# Two Helices Against an Apolar Groove Ringed by Arginines

How does a small protein hold a surface that is greasy in the middle and positively charged at the edges? That is the problem posed by this J domain-containing protein from Hyphomicrobiales. Its helices offer leucine, alanine, methionine and phenylalanine side chains, arginines stand around them, and a loop rich in tryptophan and proline lies at one end. A binder must bury apolar side chains without wasting the chance to pair with those charges. Structures and outcomes alike are computed here: each verdict on binding comes from scoring a predicted interface, not from a measurement.

Target sequence: MTVEAYPLQWPQGWPRTPSHQQQRGWQFKQARYATPGQNWSGVTGRGLVTFAKARDQLYEELRKLGAGKVVVSTNHKPDRYGIPTESKRSVGDEGVAIYFQLKGRPMAMACDRFDNAAANMRSLGLAIEAMRQLERHGGGTMMERAFTGFVALEAPGKSWWDVLQVRPDATADAIEANFRRLARDRHPDRGGSNAAMAELNEARAAGLAARQ

Starting binder, a 71-residue minibinder: NEEEIEKLKLILDIFEDWKEGFEELLKKYEEQLKKGEKPEIKERIENVESIIEFLEEMMEWIKEELEKAKQ

Predicted structure:
């Protein structure tokens, strides 16, 4: 199965964070500067990571790891090179999955702990940095055992939530909201097609039926 | 320094979350194995156990680095 950078293809078997447990960002420090309007996790002098910075750091960590054939899969539309670009509108499922080859073996990892892709990409970058540091300090045997588990994770086919770009546990309200957002761009009057709208309508019907 | 401590805490928190998710997945697969639903479940259990063991060892290493950074 070919893995696409858009829409999000979540690795088979990777656990999903329940939507009610998602966080906005890291909130490890109480901020003397956590005033109304701040979205930061309370670290003074540090804002929330931007989408572009988190993305660029993730690609850099993958490069340092020696990863090949990298795909970063999100519900944010990619540029012509397959690199995610930040959507101007909210997307439904802000999860991030990465697929790559390491030493000739396919790998998959994913993060949906946060309700925004920037924080999820930052988390994956940090995890890869830590894995690189462990390997450098003689942890290579542990990495090889973990690789076997991660190699078994594959992207699933398209379910109705993948088509609607919502989380599998999305509410009926979230299903309707994302349907309207996607229909806006895929309607024949706006450069879409009847086939694209039919796919959305079928997914919407399936999703609403699953919430009954 | 405080920057290094904060970074290590973030990494530890990420791995804790992943471990919890895979532990719940492991429980799910173990229930499926008891019911005899799918022949491939044993291999999936072994894969998830390997991931959990890796995360536990990563977390122990991060905790050691965190203690060093606090001193």
């Amino acid at each position: 199965m070919t893995v696409e950078a858009y829409p999000l293809q979540w690795p088979q078997g990777w656990p999903r964070t329940p939507s009610h447990q998602q966080q906005r960002g890291w909130q490890f420090k109480q901020a003397r500067y956590a005033t109304p309007g701040q979205n930061w996790s309370g670290v003074t002098g540090r804002g929330l990571v931007t989408f572009a910075k988190a993305r660029d750091q993730l690609y850099e960590e993958l490069r340092k790891l020696g990863a090949g054939k990298v795909v970063v899969s999100t519900n944010h539309k990619p540029d012509r090179y397959g690199i995610p670009t930040e959507s101007k509108r909210s997307v439904g499922d802000e999860g991030v999955a990465i697929y790559f080859q390491l030493k000739g073996r396919p790998m998959a990892m994913a993060c949906d702990r946060f309700d925004n892709a920037a924080a999820n990409m930052r988390s994956l970058g940090l995890a890869i940095e830590a894995m690189r540091q462990l390997e450098r300090h003689g942890g290579g045997t542990m990495m090889e055992r973990a690789f076997t588990g991660f190699v078994a994770l594959e992207a699933p086919g398209k379910s109705w939530w993948d088509v609607l770009q919502v989380r599998p546990d999305a509410t009926a309200d979230a299903i309707e909201a994302n349907f309207r957002r996607l229909a806006r761009d895929r309607h024949p009057d706006r450069g879409g097609s009847n086939a694209a709208m039919a796919e959305l309508n079928e997914a919407r019907a399936a999703g609403l039926a699953a919430r009954q | 320094n405080e920057e290094e401590i904060e970074k290590l805490k973030l990494i530890l928190d990420i791995f804790e979350d992943w471990k919890e998710g895979f532990e719940e997945l492991l429980k799910k697969y173990e229930e499926q194995l008891k019911k005899g639903e799918k022949p491939e479940i044993k291999e999936r259990i072994e894969n998830v156990e390997s991931i959990i063991e890796f995360l536990e060892e990563m977390m122990e290493w991060i905790k050691e680095e965190l203690e060093k950074a606090k001193q």

The binder lays two helices on the target. In the starting model, the first helix runs from the target's Arg46 past Leu126 and Ala127 to Trp14 and Pro15. The second covers the target's Met142, Ala146 and Phe150.

## The charged rim and the methionine patch

Following Asp13Glu and Phe54Tyr, how does the binder compare with the running best, here the starting design, in its binding to the target?

It is predicted to bind far worse, so the starting design remains the running best. Binder Asp13, on the first helix, forms a salt bridge with the target's Arg113, and its backbone hydrogen-bonds to the same residue. Binder Phe54, on the second helix, sits against the target's Met131, Met142 and Ala146. The mutant's pose is too uncertain to show new contacts. One likely factor is tyrosine's hydroxyl, which puts a polar group into an apolar patch.

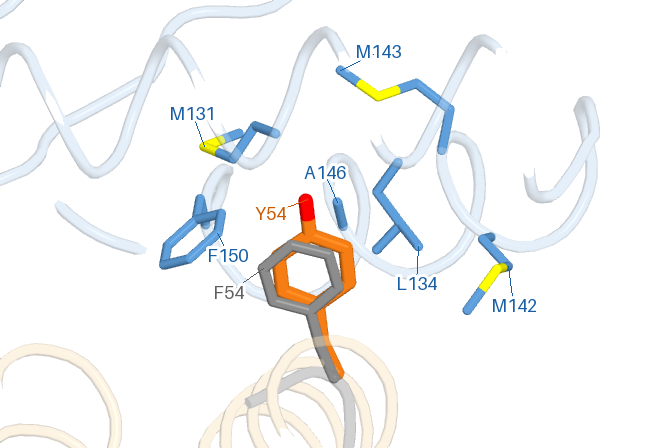
Close-up of Phe54Tyr, with the old side chain in gray, the new one in orange and target residues, including Met131, Met142 and Ala146, in blue. Dashes in these pictures mark polar contacts in a single prediction; the text counts only contacts that most of the models share.

Is the mutant with Gly21Ala and Phe22Leu going to bind the target worse?

Yes, much worse, according to the prediction, and the running best is unchanged. Both positions lie near the end of the first helix. Binder Gly21 only grazes the target's Pro15, while binder Phe22 rests on Trp14 and Pro15. The model gives no reliable placement for the replacements. Leucine is apolar but has no ring, which may suit this aromatic corner less well.

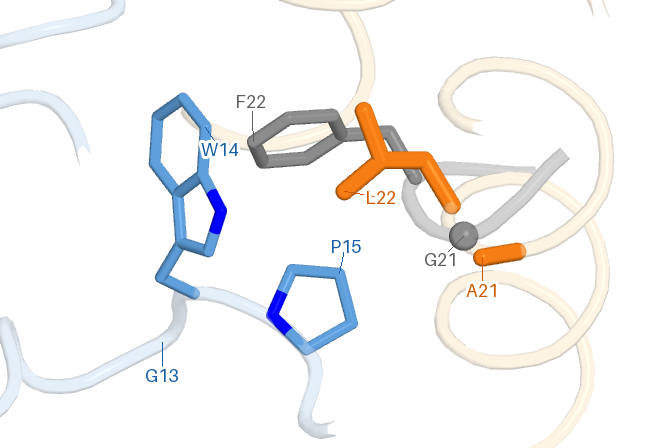
Close-up of Phe22Leu and Gly21Ala beside the target's Gly13, Trp14 and Pro15.

Does combining Phe22Tyr with Ser50Gln improve the affinity of this binder for the target?

No, predicted affinity drops, and the starting design is kept. Binder Phe22 again begins against the target's Trp14 and Pro15, and binder Ser50, on the second helix, makes only slight contact with Arg145. The mutant's contacts cannot be read with confidence. Tyrosine keeps the ring, so its added polarity is a possible cost, though the glutamine may share the blame.

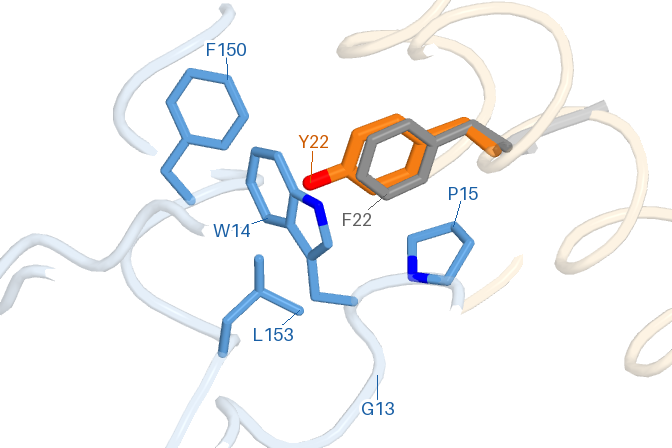
Close-up of Phe22Tyr, laid onto the earlier design's pose, near the target's Trp14, Pro15 and Phe150.

How do Leu10Asp and Phe54Ile, made together, change binding to the target?

They erode it in the prediction, so neither is carried forward. In the running best, binder Leu10 lies against the target's Trp26 and Leu126. Asp10 gives up both and forms a salt bridge with Arg46 instead. On the second helix, Ile54 keeps Met142 and Ala146 but loses Met131, which binder Met58 now touches in place of Ala130. The likely reason is that one new charge pair does not repay the lost apolar contact.

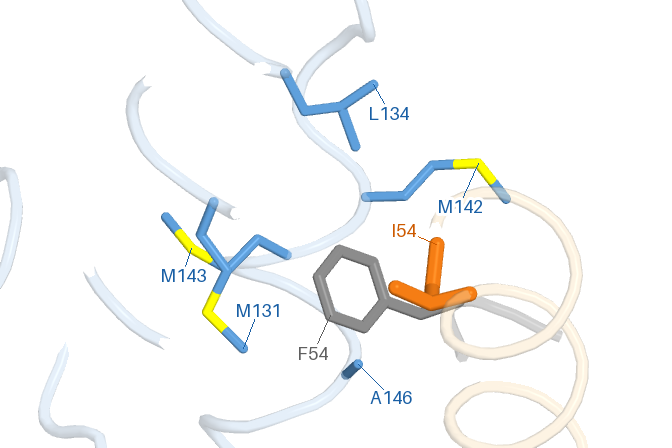
Close-up of Phe54Ile among the target's Met131, Leu134, Met142 and Ala146.

What do Glu3Gln and Met58Gln do to the binder's affinity for the target?

They lower it greatly, by prediction, and the running best stands. Binder Glu3, at the start of the first helix, lies along the target's Arg46. Binder Met58, on the second, fills a space beside Ala130 and Leu134. No dependable pose emerges for the mutant. Glutamine's polar amide probably fits poorly where methionine met only apolar side chains.

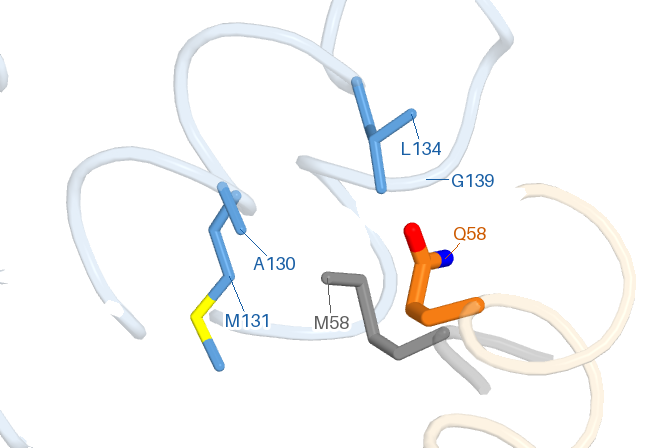
Close-up of Met58Gln near the target's Ala130, Met131 and Leu134.

## The first helix across the core

In terms of binding, is the mutant with Ile11Val, Trp18Leu and Glu53Leu an improvement or a regression over the running best?

A regression, and a large one, in the prediction; the starting design stays in place. Binder Ile11 packs against the target's Leu126 and Ala130. Binder Trp18 spans Trp14, Met109, Leu124 and Ala127, and Glu53, on the second helix, forms a salt bridge with Arg145. The model cannot settle the mutant's contacts. Losing the broad aromatic surface at position 18 is one plausible cause, but three replacements came together.

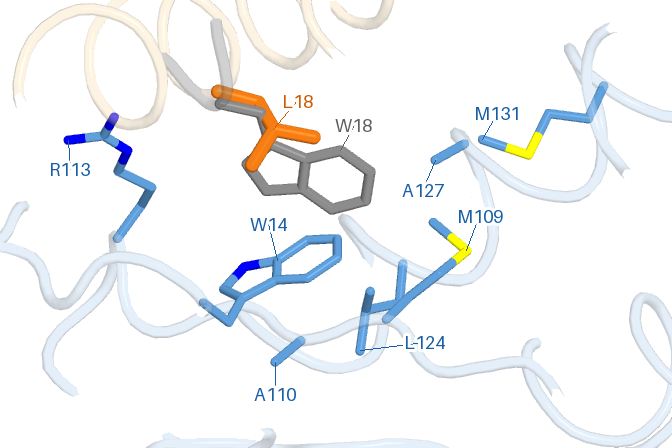
Close-up of Trp18Leu near the target's Trp14, Met109, Leu124 and Ala127.

Following Lys7Arg and Phe22Ile, how does the binder compare with the running best in its binding to the target?

It is expected to bind far worse, and the running best does not change. Binder Lys7 packs on the target's Leu126 and forms a salt bridge with Glu129; binder Phe22 covers Trp14 and Pro15. The new contacts are not resolved. Since arginine keeps lysine's positive charge, the loss of the ring at position 22 may matter more, but this pair cannot separate the two.

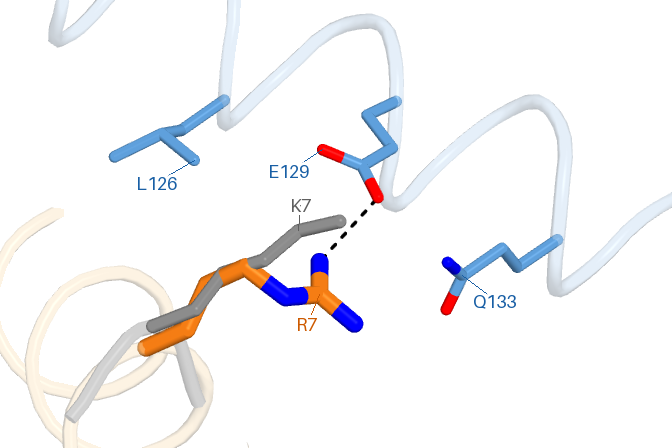
Close-up of Lys7Arg near the target's Leu126, Glu129 and Gln133.

Is the mutant with Glu3Ile, Phe15Trp and Ile51Glu going to bind the target worse?

Yes, the model predicts much worse binding, and the starting design is retained. Binder Glu3 begins beside the target's Arg46, and binder Phe15 lies on Ala127 and Ala130. On the second helix, binder Ile51 meets Gly149 and Phe150. The mutant has no well-defined pose. Glutamate's charge at position 51 could be costly beside that glycine and phenylalanine, though tryptophan's extra bulk may also contribute.

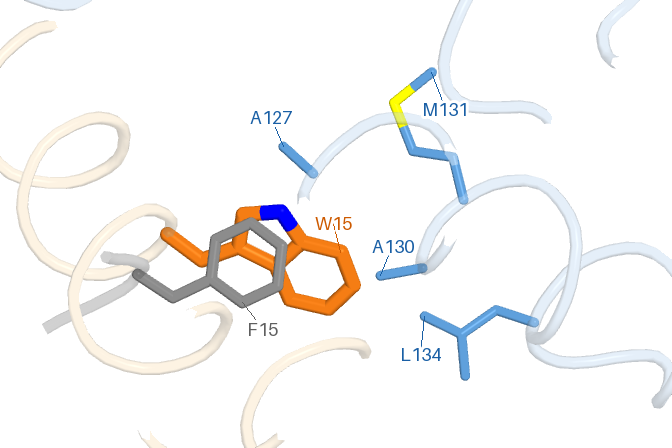
Close-up of Phe15Trp near the target's Ala127, Ala130, Met131 and Leu134.

Do Asp17Glu, Gly21Val and Leu25Tyr improve the affinity of this binder for the target?

No, predicted affinity falls steeply, and none of the three is kept. Binder Asp17 forms a salt bridge with the target's Arg113. Further along the same helix, Gly21 and Leu25 make only light contact with the Gly13–Pro15 loop. The mutant's position is left unclear. Glutamate preserves the charge, so added bulk at 21 and 25 is a reasonable suspect, but the contacts do not settle it.

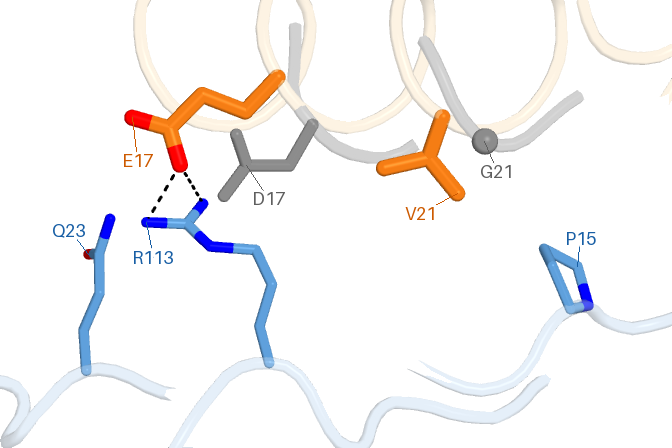
Close-up of Asp17Glu and Gly21Val near the target's Pro15, Gln23 and Arg113.

## The second helix and the glycine turn

How do Glu2His, Phe54Leu and Glu57Gln change binding to the target?

They cut it sharply in the prediction, leaving the starting design as the running best. Binder Glu2 lightly touches the target's Arg46. Binder Phe54 packs among Met131, Met142 and Ala146, while Glu57 lies on Met142 and pairs with Arg145. The mutant's contacts remain unresolved. Glutamine is close to glutamate in size but uncharged, so a weakened attraction to Arg145 is one possible cause.

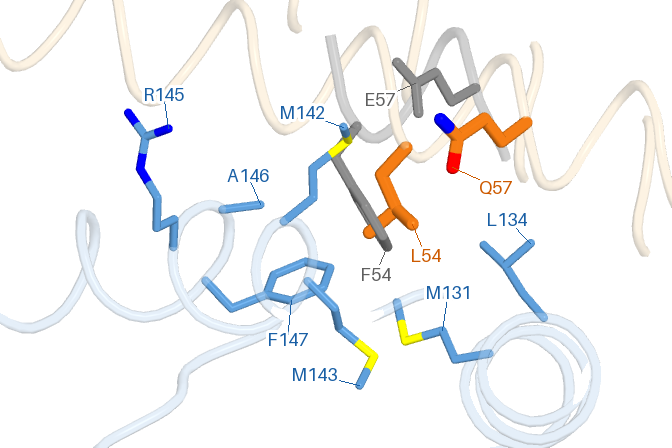
Close-up of Phe54Leu and Glu57Gln near the target's Met131, Met142, Arg145 and Ala146.

What do Trp18Phe, Ser50Leu and Ile51Gln do to the binder's affinity for the target?

They raise it greatly, by prediction, and all three are carried forward in a new running best. Phe18 keeps the target's Trp14 and gains Cys111, giving up Met109, Leu124 and Ala127. Leu50 now packs on Thr148. Gln51 stays against Gly149 and Phe150 while its side chain hydrogen-bonds to the backbone of Ala146 and Gly149. Those hydrogen bonds, which isoleucine's side chain cannot make, probably help, but the gain belongs to the trio.

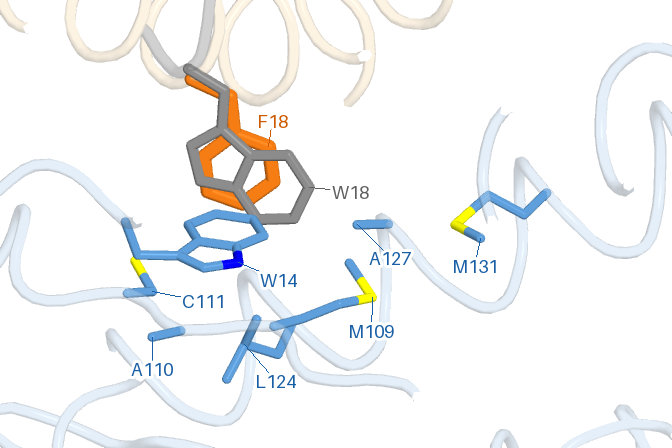
Close-up of Trp18Phe near the target's Trp14, Met109, Cys111, Leu124 and Ala127.

In terms of binding, is the mutant with Leu25Lys and Glu57Ala an improvement or a regression over the running best?

A marked regression, as modelled, so neither replacement is kept. Binder Leu25 had packed on the target's Gly13, Trp14 and Pro15; Lys25 just brushes Gly13 and Glu202. Ala57 still meets Met142 but loses the salt bridge with Arg145. The whole pose shifts, and binder Ile14 loses Phe28. The missing charge at position 57 is a likely contributor.

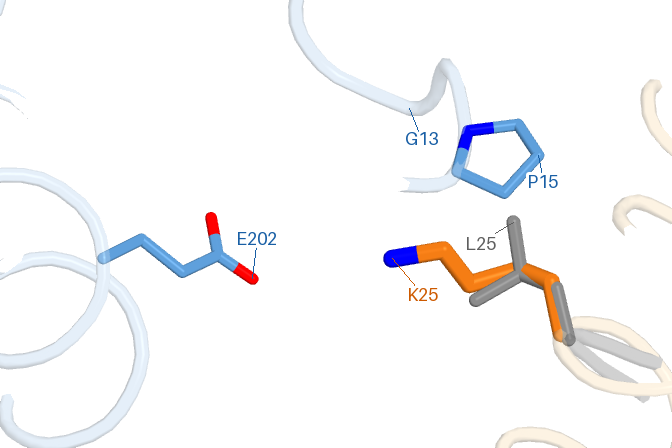
Close-up of Leu25Lys, with the old binder laid onto the new pose, near the target's Gly13, Pro15 and Glu202.

Following Val48Ile, Glu53Asp and Glu57Asp, how does the binder compare with the running best in its binding to the target?

It is predicted to bind far worse, and the running best is retained. Binder Val48 had touched the target's Gly13 only lightly, and Ile48 has no lasting contact. Asp53 makes a faint contact with Arg145 where Glu53 had none. Asp57 keeps its salt bridge with Arg145 but no longer packs on Met142, perhaps because its side chain is shorter. These small changes do not fully explain so large a drop.

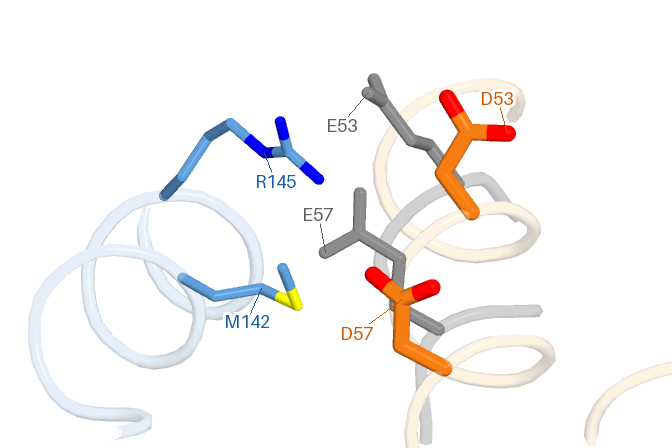
Close-up of Glu57Asp and Glu53Asp near the target's Met142 and Arg145.

Is the mutant with Leu25Phe and Phe54Leu going to bind the target worse?

Yes, much worse in the prediction, and the running best holds its place. Binder Leu25 packs on the target's Gly13, Trp14 and Pro15, and binder Phe54 on Met142 and Ala146. The mutant's pose is not dependable enough to compare. Leucine's lack of a ring at position 54 may be part of the cost, while the effect of Phe25 cannot be separated.

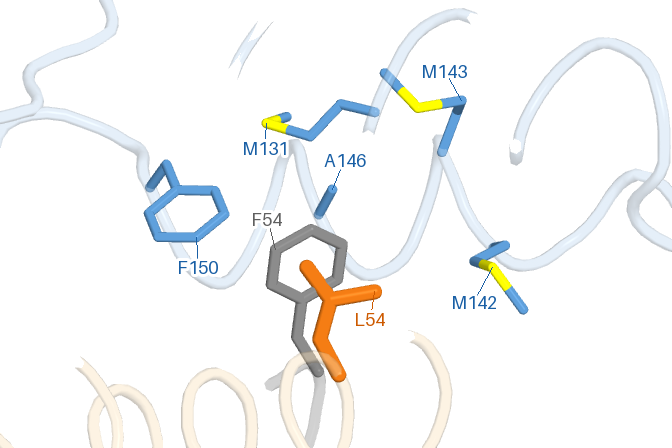
Close-up of Phe54Leu near the target's Met131, Met142, Ala146 and Phe150.

## The Leu126 edge and the helix ends

Do Leu10Glu and Asp17Phe improve the affinity of this binder for the target?

Yes, predicted affinity improves, and both join the running best. Glu10 keeps the target's Leu126 and forms a salt bridge with Arg122, while giving up Gln27 and Phe28. Phe17 trades a salt bridge with Arg113 for packing on Arg113 and Cys111, and binder Asp13 now pairs with that arginine. The new charge pair at position 10 plausibly helps, though the two replacements are not tested apart.

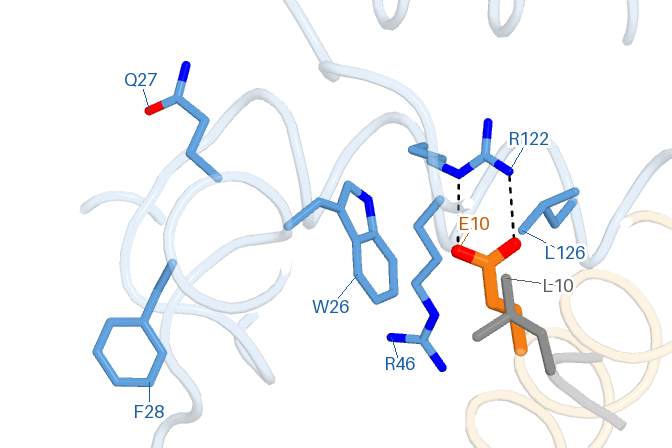
Close-up of Leu10Glu near the target's Trp26, Phe28, Arg46, Arg122 and Leu126.

How do Leu25Asn and Trp61Phe change binding to the target?

They leave it about as it was, by prediction, so the running best is not replaced. Leu25 had packed on the target's Trp14; Asn25 instead hydrogen-bonds through its side chain to the backbone of Gly13. On the second helix, Phe61 keeps Leu134 and adds Gln133 and His137. Elsewhere, binder Asp13 loses its salt bridge with Arg113. Gains and losses may simply offset one another.

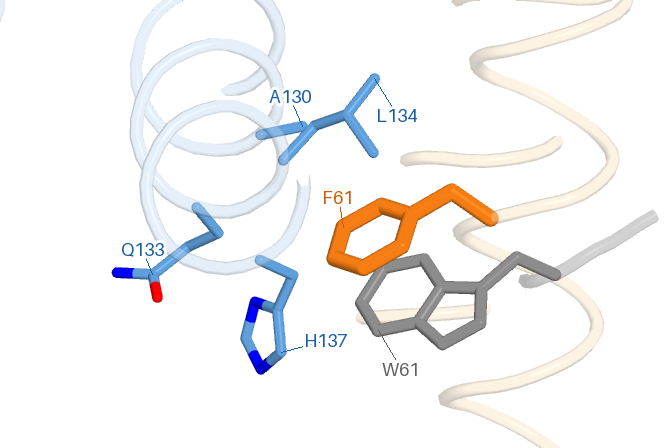
Close-up of Trp61Phe near the target's Ala130, Gln133, Leu134 and His137.

## What this target wants from a binder

The overall best is the design carrying Leu10Glu, Asp17Phe, Trp18Phe, Ser50Leu and Ile51Gln. It is predicted to bind far better than the start, with a confidently modelled interface.

Best design: NEEEIEKLKEILDIFEFFKEGFEELLKKYEEQLKKGEKPEIKERIENVELQIEFLEEMMEWIKEELEKAKQ

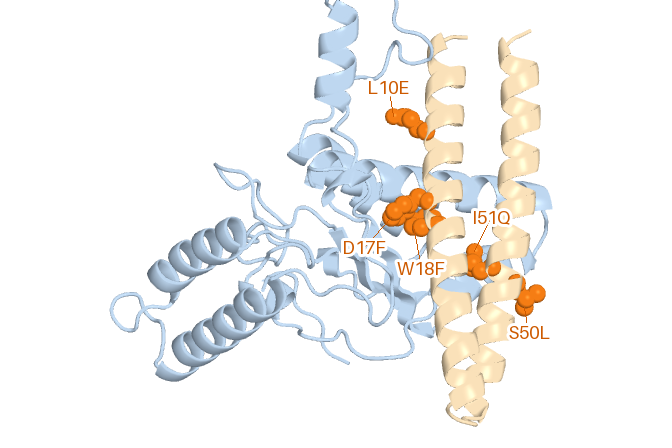
The whole final complex, with the target in pale blue, the binder in pale orange and the side chains that differ from the start as orange spheres.

The predictions favor an apolar center with charges placed to meet the arginines. On the first helix, binder Phe15, Phe17 and Phe18 cover the target's Ala127, Cys111 and neighboring side chains, and Phe22 reaches Trp14 and Phe150. Position 18 does well with phenylalanine and poorly with leucine, though always in company. At 22, leucine, isoleucine and tyrosine all accompany losses, which favors a ring without added polarity.

On the second helix, Phe54 and Met58 call for apolar side chains. Tyrosine, isoleucine and leucine at 54 all come with weaker predicted binding, as does glutamine at 58. Position 51 favors glutamine, which can reach the target's backbone, over charged glutamate.

Charge depends on reach. Glutamate at 10 keeps Leu126 while pairing with Arg122, whereas aspartate there loses Leu126. Glutamate at 57 serves both Met142 and Arg145, and glutamine, alanine and aspartate all appear in weaker mutants. Asp13 is worth keeping opposite Arg113.

What to avoid is polarity or charge within the apolar patches, and probably extra bulk at Gly21. Position 25 tolerates asparagine alongside Trp61Phe, but lysine, phenylalanine and tyrosine appear only in mutants predicted to be far weaker. Because every mutant combines replacements, these are preferences to test one at a time, not settled rules.